The binder covered a patch on 6,7-dimethyl-8-ribityllumazine synthase, an enzyme of riboflavin biosynthesis, where two helical stretches and an adjoining loop present a mix of hydrophobic and charged side chains. All structures and binding effects described here were inferred by computation, not observed in experiments.

Target sequence: MMGKVFEGNLVGTGLKVGIVTARFNEFITSKLLGGAEDALKRHGVEENDIEVAWVPGAFEIPLIAKKMAESGKYDAVLTLGTVIRGSTPHFDYVCNEVAKGVGSLSLTTGIPVIFGVLTTDTIEQAIERAGTKAGNKGYETAVGAIEMANLCKGIS

Starting binder, an 87-residue miniprotein: NKYYKKFKKILSEFYKEFPEIELDEDDKEYLENVDPNSDKKIKIAAIYLEFILESIKEHYDLSEKQKEKIEELIEELEELIEEIENQ

The predicted pose of the binder on its target:
């Protein structure tokens, strides 16, 4: 028999969520955003409590995610984007910079900042992760944010 | 491949009806070079063209005729996707 177990439920009622969305690969990223919004609404987050910021590309995500997380307005921040390996050697550098930048924000701000950026070798792989609402990375990211927001509230 | 022919017809009609909407070169190259012998790859390309059309509908100030046309193309893509999934 272990001691108290903390778990975040998936009830989004009353949560305020910020979303940073990168415009690069916009047709895929827009589907990630749609999936995230659908997940938030299905779990009880009010439309007026969802705020979206668009940034040019994935490299700009950490700055705006930091501003949102530090604002005190949100229970969680989602980061959405699509980075597809191209013919240039920059892919790994961009992916690492974004992941490091986003990954540090939860620790420095004290709220969940969830990494929902697709990083794939091909456009087909990215499309498949944004193709259905049930298999949508944006949807999964939003569900994780609800869980983490509620977990954080339960511990504090 | 009958699915490939349907896809290319829809893509051609998109280019014809919405010439002022310029896809970037990577998107054009992908859509124009779909493997005609892979039903799976044709389905994925159809899904992507549907993503493009839905974004255009949401973000462009379209006339009523353009809205009707884009809905027709989306419906054709959904039918093609369904046909491939049900084989």

In the starting model, the binder's third helix lay across the target's Phe27 and Ile127, joined by Tyr30 from its second helix and Leu23 from a loop. Binder Glu54 formed a salt bridge with target Lys31. Each variant was built on the best design so far, called the baseline, and compared with it.

## Variant 1: Tyr30His/Tyr48Met

Binder Tyr30 lay against the target's Ile123, Glu124 and Ile127, while Tyr48 touched Phe27, Ile28, Ile123 and Ile127. Replacing both was expected to reduce affinity greatly, and the starting design remained the baseline. No reliable binding arrangement emerged. Histidine is smaller and more polar than tyrosine, and methionine lacks a flat ring, so either could have covered the target's isoleucines less well.

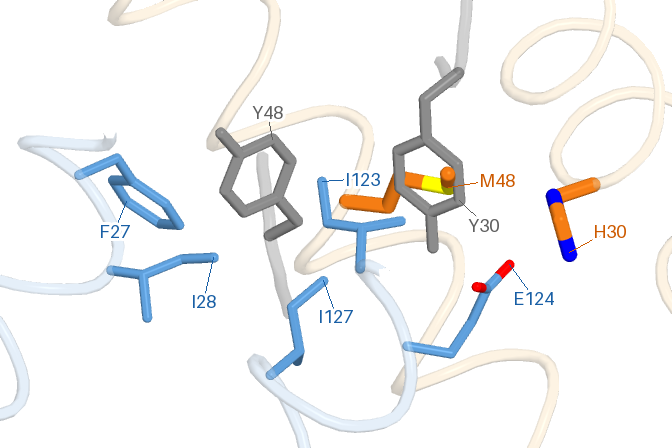
Tyr30His/Tyr48Met near target Phe27, Ile28, Ile123, Glu124 and Ile127, with old side chains gray, new ones orange and target residues blue. Here and below, any dashes link polar atoms that lie close in one sampled model; the text follows the consensus of the predictions, so the two can differ.

## Variant 2: Phe51Asn/Ile52Glu

On the binder's third helix, Phe51 reached target Phe27, Lys31, Ile127, Ala130 and Gly131, and its neighbor Ile52 rested on Phe27. The modelled interaction became much weaker, and the pair was dropped. The binder could not be placed with confidence. An amide and a carboxylate are costly to bury against nonpolar surface, which probably mattered, although their separate effects were unresolved.

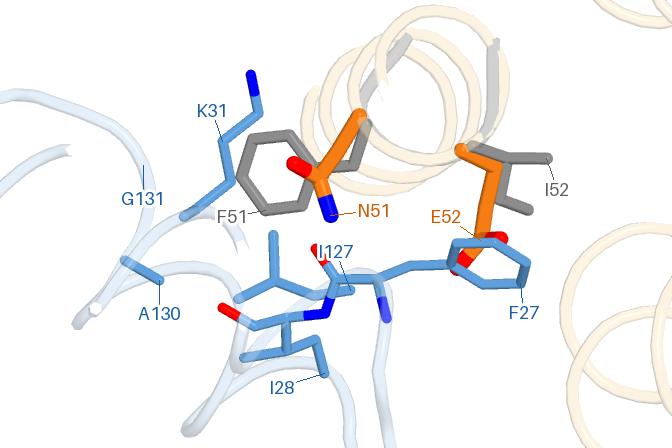
Phe51Asn/Ile52Glu overlaid on the baseline pose, with target Phe27, Ile28, Lys31, Ile127, Ala130 and Gly131.

## Variant 3: Tyr48Lys/Ile52Phe

Binder Tyr48 and Ile52, one helical turn apart, shared the target's Phe27, with Tyr48 also touching three target isoleucines. A large loss of affinity was predicted, so neither mutation was kept. With no dependable complex to inspect, I could only infer that lysine brought a charge into a hydrophobic area, that phenylalanine fitted poorly in isoleucine's place, or both.

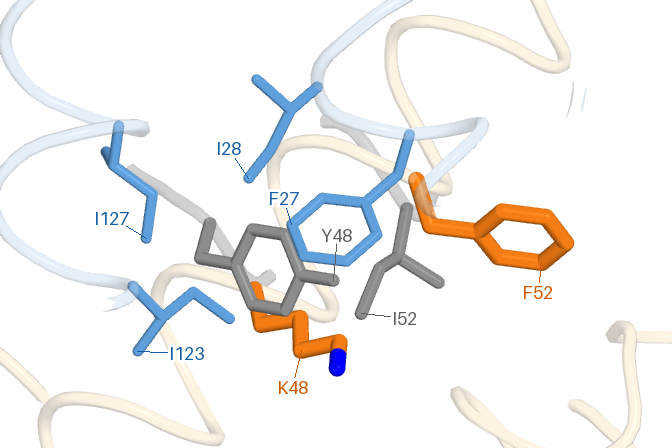
Tyr48Lys/Ile52Phe beside target Phe27, Ile28, Ile123 and Ile127.

## Variant 4: Leu23Met/Phe51Val

The binder's loop residue Leu23 touched only target Phe27, whereas Phe51 spread from Phe27 and Lys31 across to Ile127, Ala130 and Gly131. This variant's modelled interaction was far weaker, and the baseline stood. Its placement was uncertain too. Both replacements were hydrophobic, so lost reach was a plausible cause: valine is much shorter than phenylalanine. A contribution from Met23 could not be excluded.

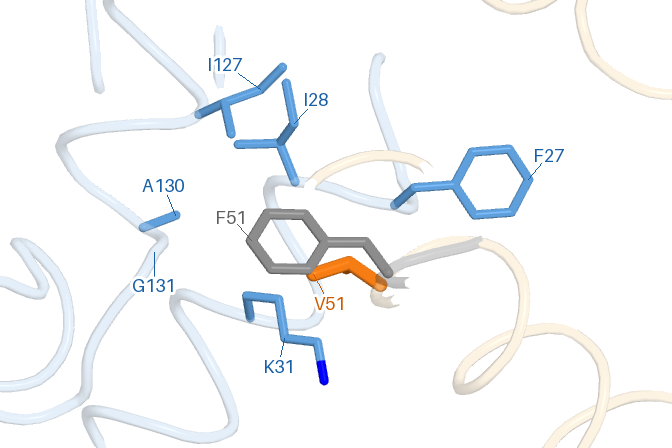
Phe51Val overlaid on the baseline pose, with target Phe27, Ile28, Lys31, Ile127, Ala130 and Gly131.

## Variant 5: Ile44Tyr/Tyr48Val

Binder Ile44 sat against target Glu124, Ile127 and Glu128, a turn away from Tyr48 and its contacts with Phe27, Ile28, Ile123 and Ile127. The two mutations were expected to reduce affinity and were not carried forward.

Tyr44 hydrogen-bonded to Glu128 and still touched Glu124, but left Ile127, while Val48 kept the tyrosine's partners except Ile28. Elsewhere, binder Tyr30 and His59 gained hydrogen bonds to target Glu124 and Glu26, respectively, and binder Asp27 met target Phe27. However, Tyr30 lost Ile127 and Leu23 lost Phe27. The added hydrogen bonds apparently did not compensate for thinner hydrophobic packing.

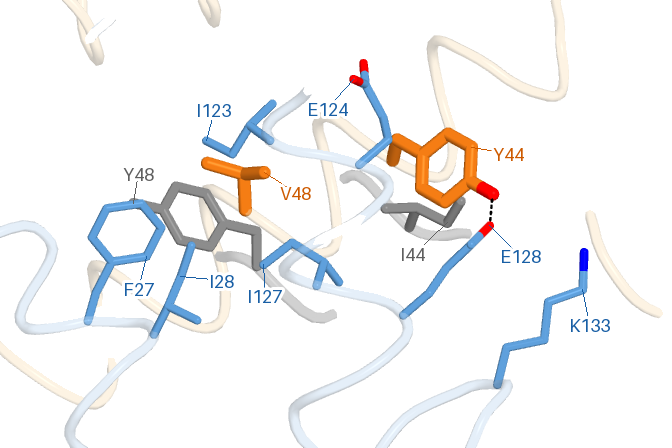
Ile44Tyr/Tyr48Val with target Phe27, Ile28, Ile123, Glu124, Ile127, Glu128 and Lys133.

## Variant 6: Asp26Ile/Phe51Trp

Asp26, on the binder's second helix, had no persistent contact with the target, while Phe51 touched Phe27, Lys31, Ile127, Ala130 and Gly131. The modelled interaction grew stronger, and this variant became the baseline.

Trp51 retained Lys31, Ile127 and Ala130 and reached Thr132 in the target's loop, though Phe27 and Gly131 were no longer steady partners. Binder Ile47 switched from Ile127 to Thr132, and binder Lys41 met Glu124. The broader indole ring may have suited the surface toward that loop. Ile26 made no steady contact here, but could have helped indirectly, since it was never tested separately.

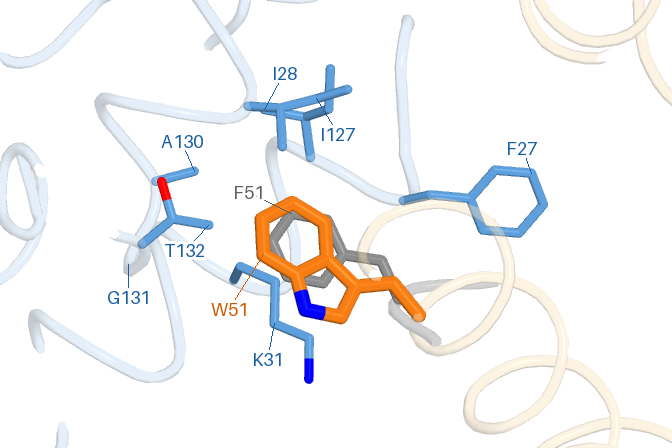
Phe51Trp among target Phe27, Ile28, Lys31, Ile127, Ala130, Gly131 and Thr132.

## Variant 7: Ser55Phe

Binder Ser55, farther along the third helix, touched only the target's Phe27. Phenylalanine here was expected to enhance affinity, and it joined the baseline. The new ring kept Phe27 and extended to target Glu26 and Ser30. As the only mutation, it could take the credit, most likely because it buried helical surface that serine was too small to cover.

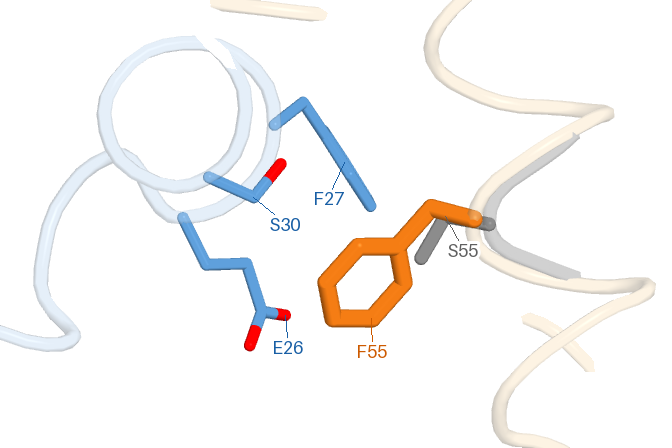
Ser55Phe against target Glu26, Phe27 and Ser30.

## Variant 8: Trp51Arg/Ile52Trp

In this baseline, binder Trp51 contacted target Lys31, Ile127, Ala130, Gly131 and Thr132, and Ile52 still lay on Phe27. Predicted affinity fell sharply, so both mutations were discarded. The model offered no trustworthy arrangement of the two chains. Arginine would have put a positive charge near Lys31 and removed a broad aromatic face, while tryptophan may have been too bulky at position 52.

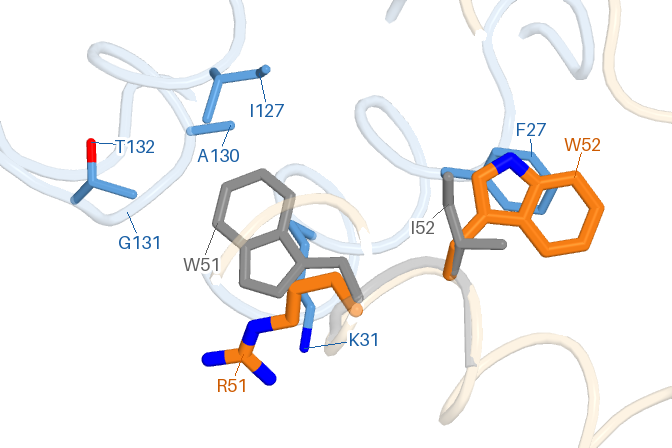
Trp51Arg/Ile52Trp overlaid on the baseline pose, with target Phe27, Lys31, Ile127, Ala130, Gly131 and Thr132.

## Variant 9: Leu23Phe

The sole target partner of binder Leu23 was Phe27. Exchanging the leucine for a ring left the modelled interaction essentially unchanged, and leucine was retained. Phe23 touched the same residue and nothing more, suggesting that this loop position accepted either hydrophobic shape but offered little extra surface to bury.

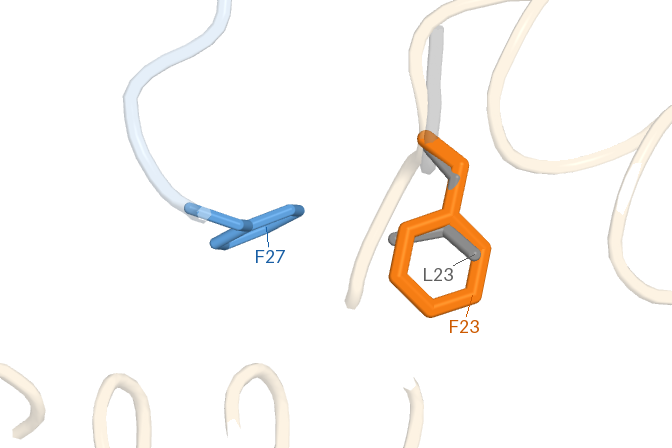
Leu23Phe next to target Phe27.

## Variant 10: Glu29Ser

Glu29 belonged to the binder's second helix and had no lasting contact with the target. Serine was expected to leave affinity about the same and was not adopted. It also stayed clear of the target, consistent with a position where neither length nor charge mattered much to the interface.

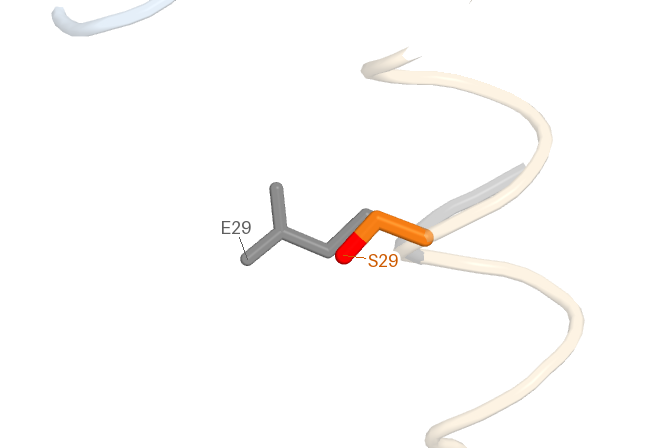
Glu29Ser, with no target residue near enough to be drawn.

## Variant 11: Lys40Phe/Tyr48Gln

Binder Lys40 lay near the like charge of target Lys133, and Tyr48 covered Phe27, Ile28, Ile123 and Ile127. Together the mutations were expected to reduce affinity substantially, leaving the baseline in place. No convincing bound position was found. Any relief of charge repulsion may have been outweighed by putting polar glutamine in the middle of the hydrophobic patch, but the effect of Phe40 alone remained unknown.

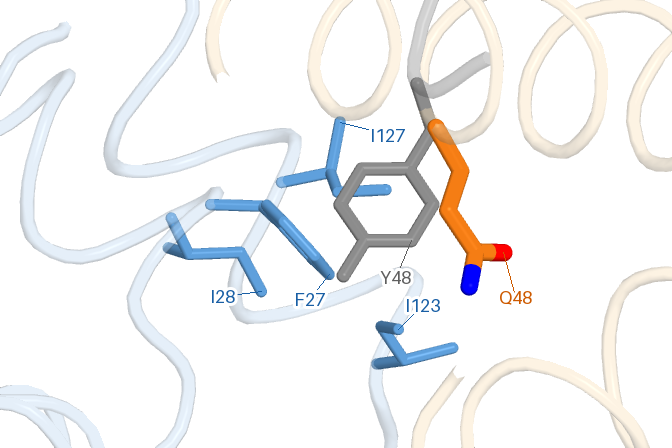
Tyr48Gln facing target Phe27, Ile28, Ile123 and Ile127.

## Variant 12: Leu23Lys/Ile52Pro

Binder Leu23 and Ile52 both leaned on target Phe27, from the loop and the third helix respectively. The modelled interaction weakened greatly, and the variant was set aside.

Lys23 had no steady target contact, whereas Pro52 still touched Phe27. Binder Trp51 left Thr132 and picked up Phe27 and Ile28, Tyr48 lost Ile123, and binder Asp27 moved from target Phe27 to Ile123. Proline lacks the backbone hydrogen-bond donor that a helix needs, so a distorted helix could explain the rearrangement, with the lost leucine contact perhaps adding to the cost.

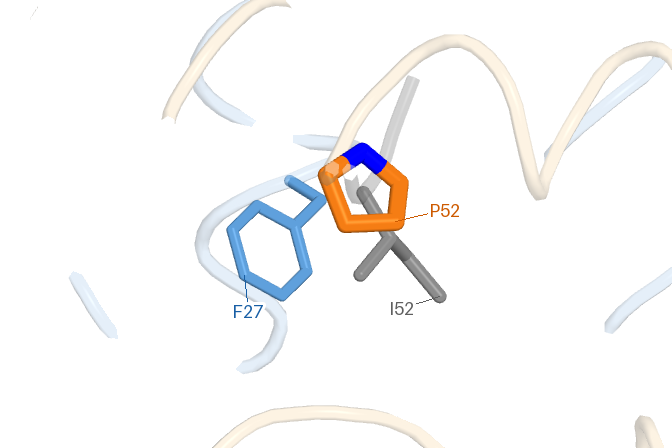
Ile52Pro beside target Phe27.

## Variant 13: Asp27Ser/Ile44Leu

Binder Asp27 was resting against target Phe27, and Ile44 against Glu124, Ile127 and Glu128. This pair was expected to enhance affinity, and both mutations entered the baseline.

Ser27 only grazed Phe27 and Ile123, and Leu44 had the same partners as isoleucine, so the contacts did not explain the gain. Removing a carboxylate from beside an aromatic ring could have helped, as could leucine's greater preference for helices.

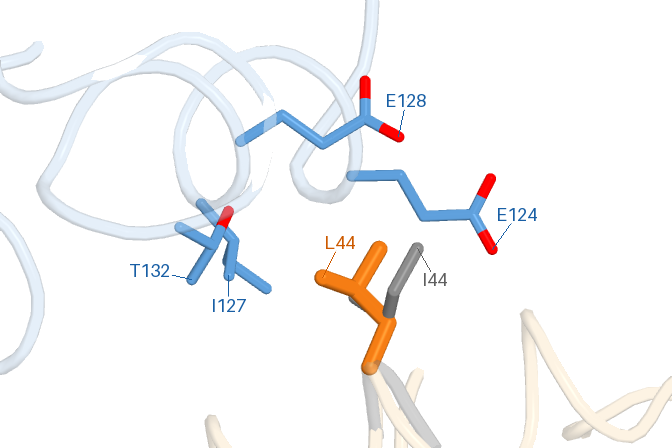
Ile44Leu with target Glu124, Ile127, Glu128 and Thr132.

## Variant 14: Leu23Phe/Tyr48Lys

Binder Leu23 still touched target Phe27, which Tyr48 contacted along with Ile28, Ile123 and Ile127. The modelled interaction was much weaker, and the baseline was kept. The binder had no well-defined position on the target. Because Leu23Phe alone had been neutral on an earlier baseline, Tyr48Lys was the likely cause, fitting the predicted losses in all the other variants that removed this ring.

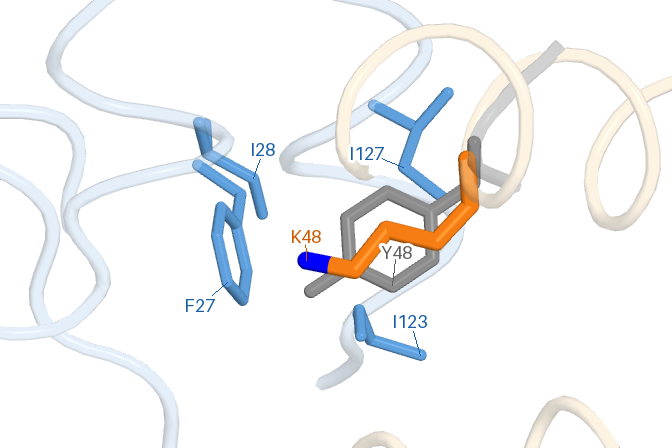
Tyr48Lys near target Phe27, Ile28, Ile123 and Ile127.

## Variant 15: Tyr30Phe/Ile52Val

Binder Tyr30 lay on target Ile123, Glu124 and Ile127, and Ile52 on Phe27. Trimming both side chains made no appreciable difference to predicted affinity, and neither mutation was taken up. Phe30 and Val52 preserved all of those contacts. Unless opposing effects cancelled, the tyrosine's hydroxyl and the isoleucine's extra carbon were dispensable.

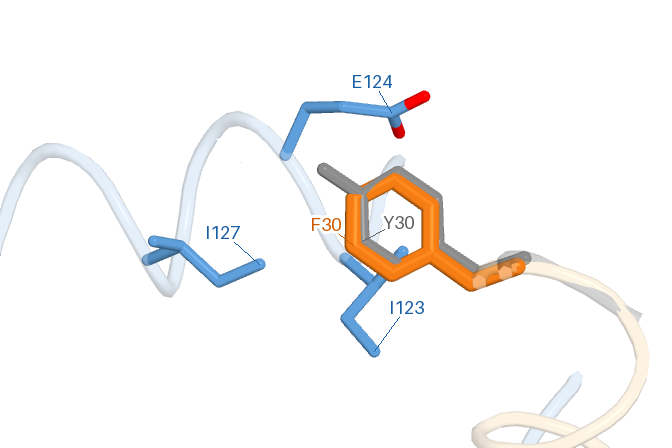
Tyr30Phe against target Ile123, Glu124 and Ile127.

## The resulting design and the target's preferences

The best design overall was variant 13, carrying Asp26Ile/Asp27Ser/Ile44Leu/Phe51Trp/Ser55Phe. Its modelled interaction was far stronger than that of the starting binder, and its interface was predicted with confidence. In this complex, binder Ile26 also touched target Ile123.

Final binder: NKYYKKFKKILSEFYKEFPEIELDEISKEYLENVDPNSDKKIKLAAIYLEWILEFIKEHYDLSEKQKEKIEELIEELEELIEEIENQ

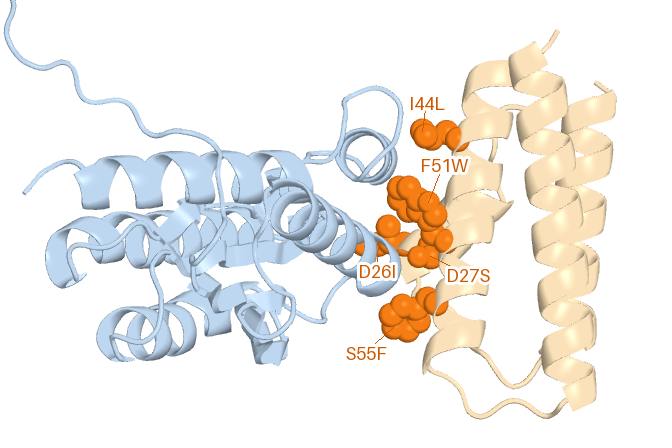
The whole final complex, with the target pale blue, the binder pale orange and side chains that differ from the start as orange spheres.

The predictions favored broad hydrophobic coverage of the target's Phe27, Ile28, Ile123 and Ile127, carried mainly by the binder's third helix. They favored tyrosine at binder position 48 in the center, tryptophan at 51 reaching toward target Ala130 and Thr132, and phenylalanine at 55 over target Glu26, Phe27 and Ser30. Around these, the better models had a compact isoleucine or valine at 52, leucine at 44, tyrosine or phenylalanine at 30, and leucine or phenylalanine at 23. Ile26 and Ser27 accompanied predicted gains without being isolated, and the salt bridge from binder Glu54 to target Lys31 persisted but was never tested.

The changes to avoid, judging mostly from paired mutations, were loss of the rings at binder positions 48 and 51, charged or strongly polar side chains at 48, 51 or 52, and large aromatics or proline at 52. The predictions also argued against trading hydrophobic packing for hydrogen bonds to the surrounding glutamates.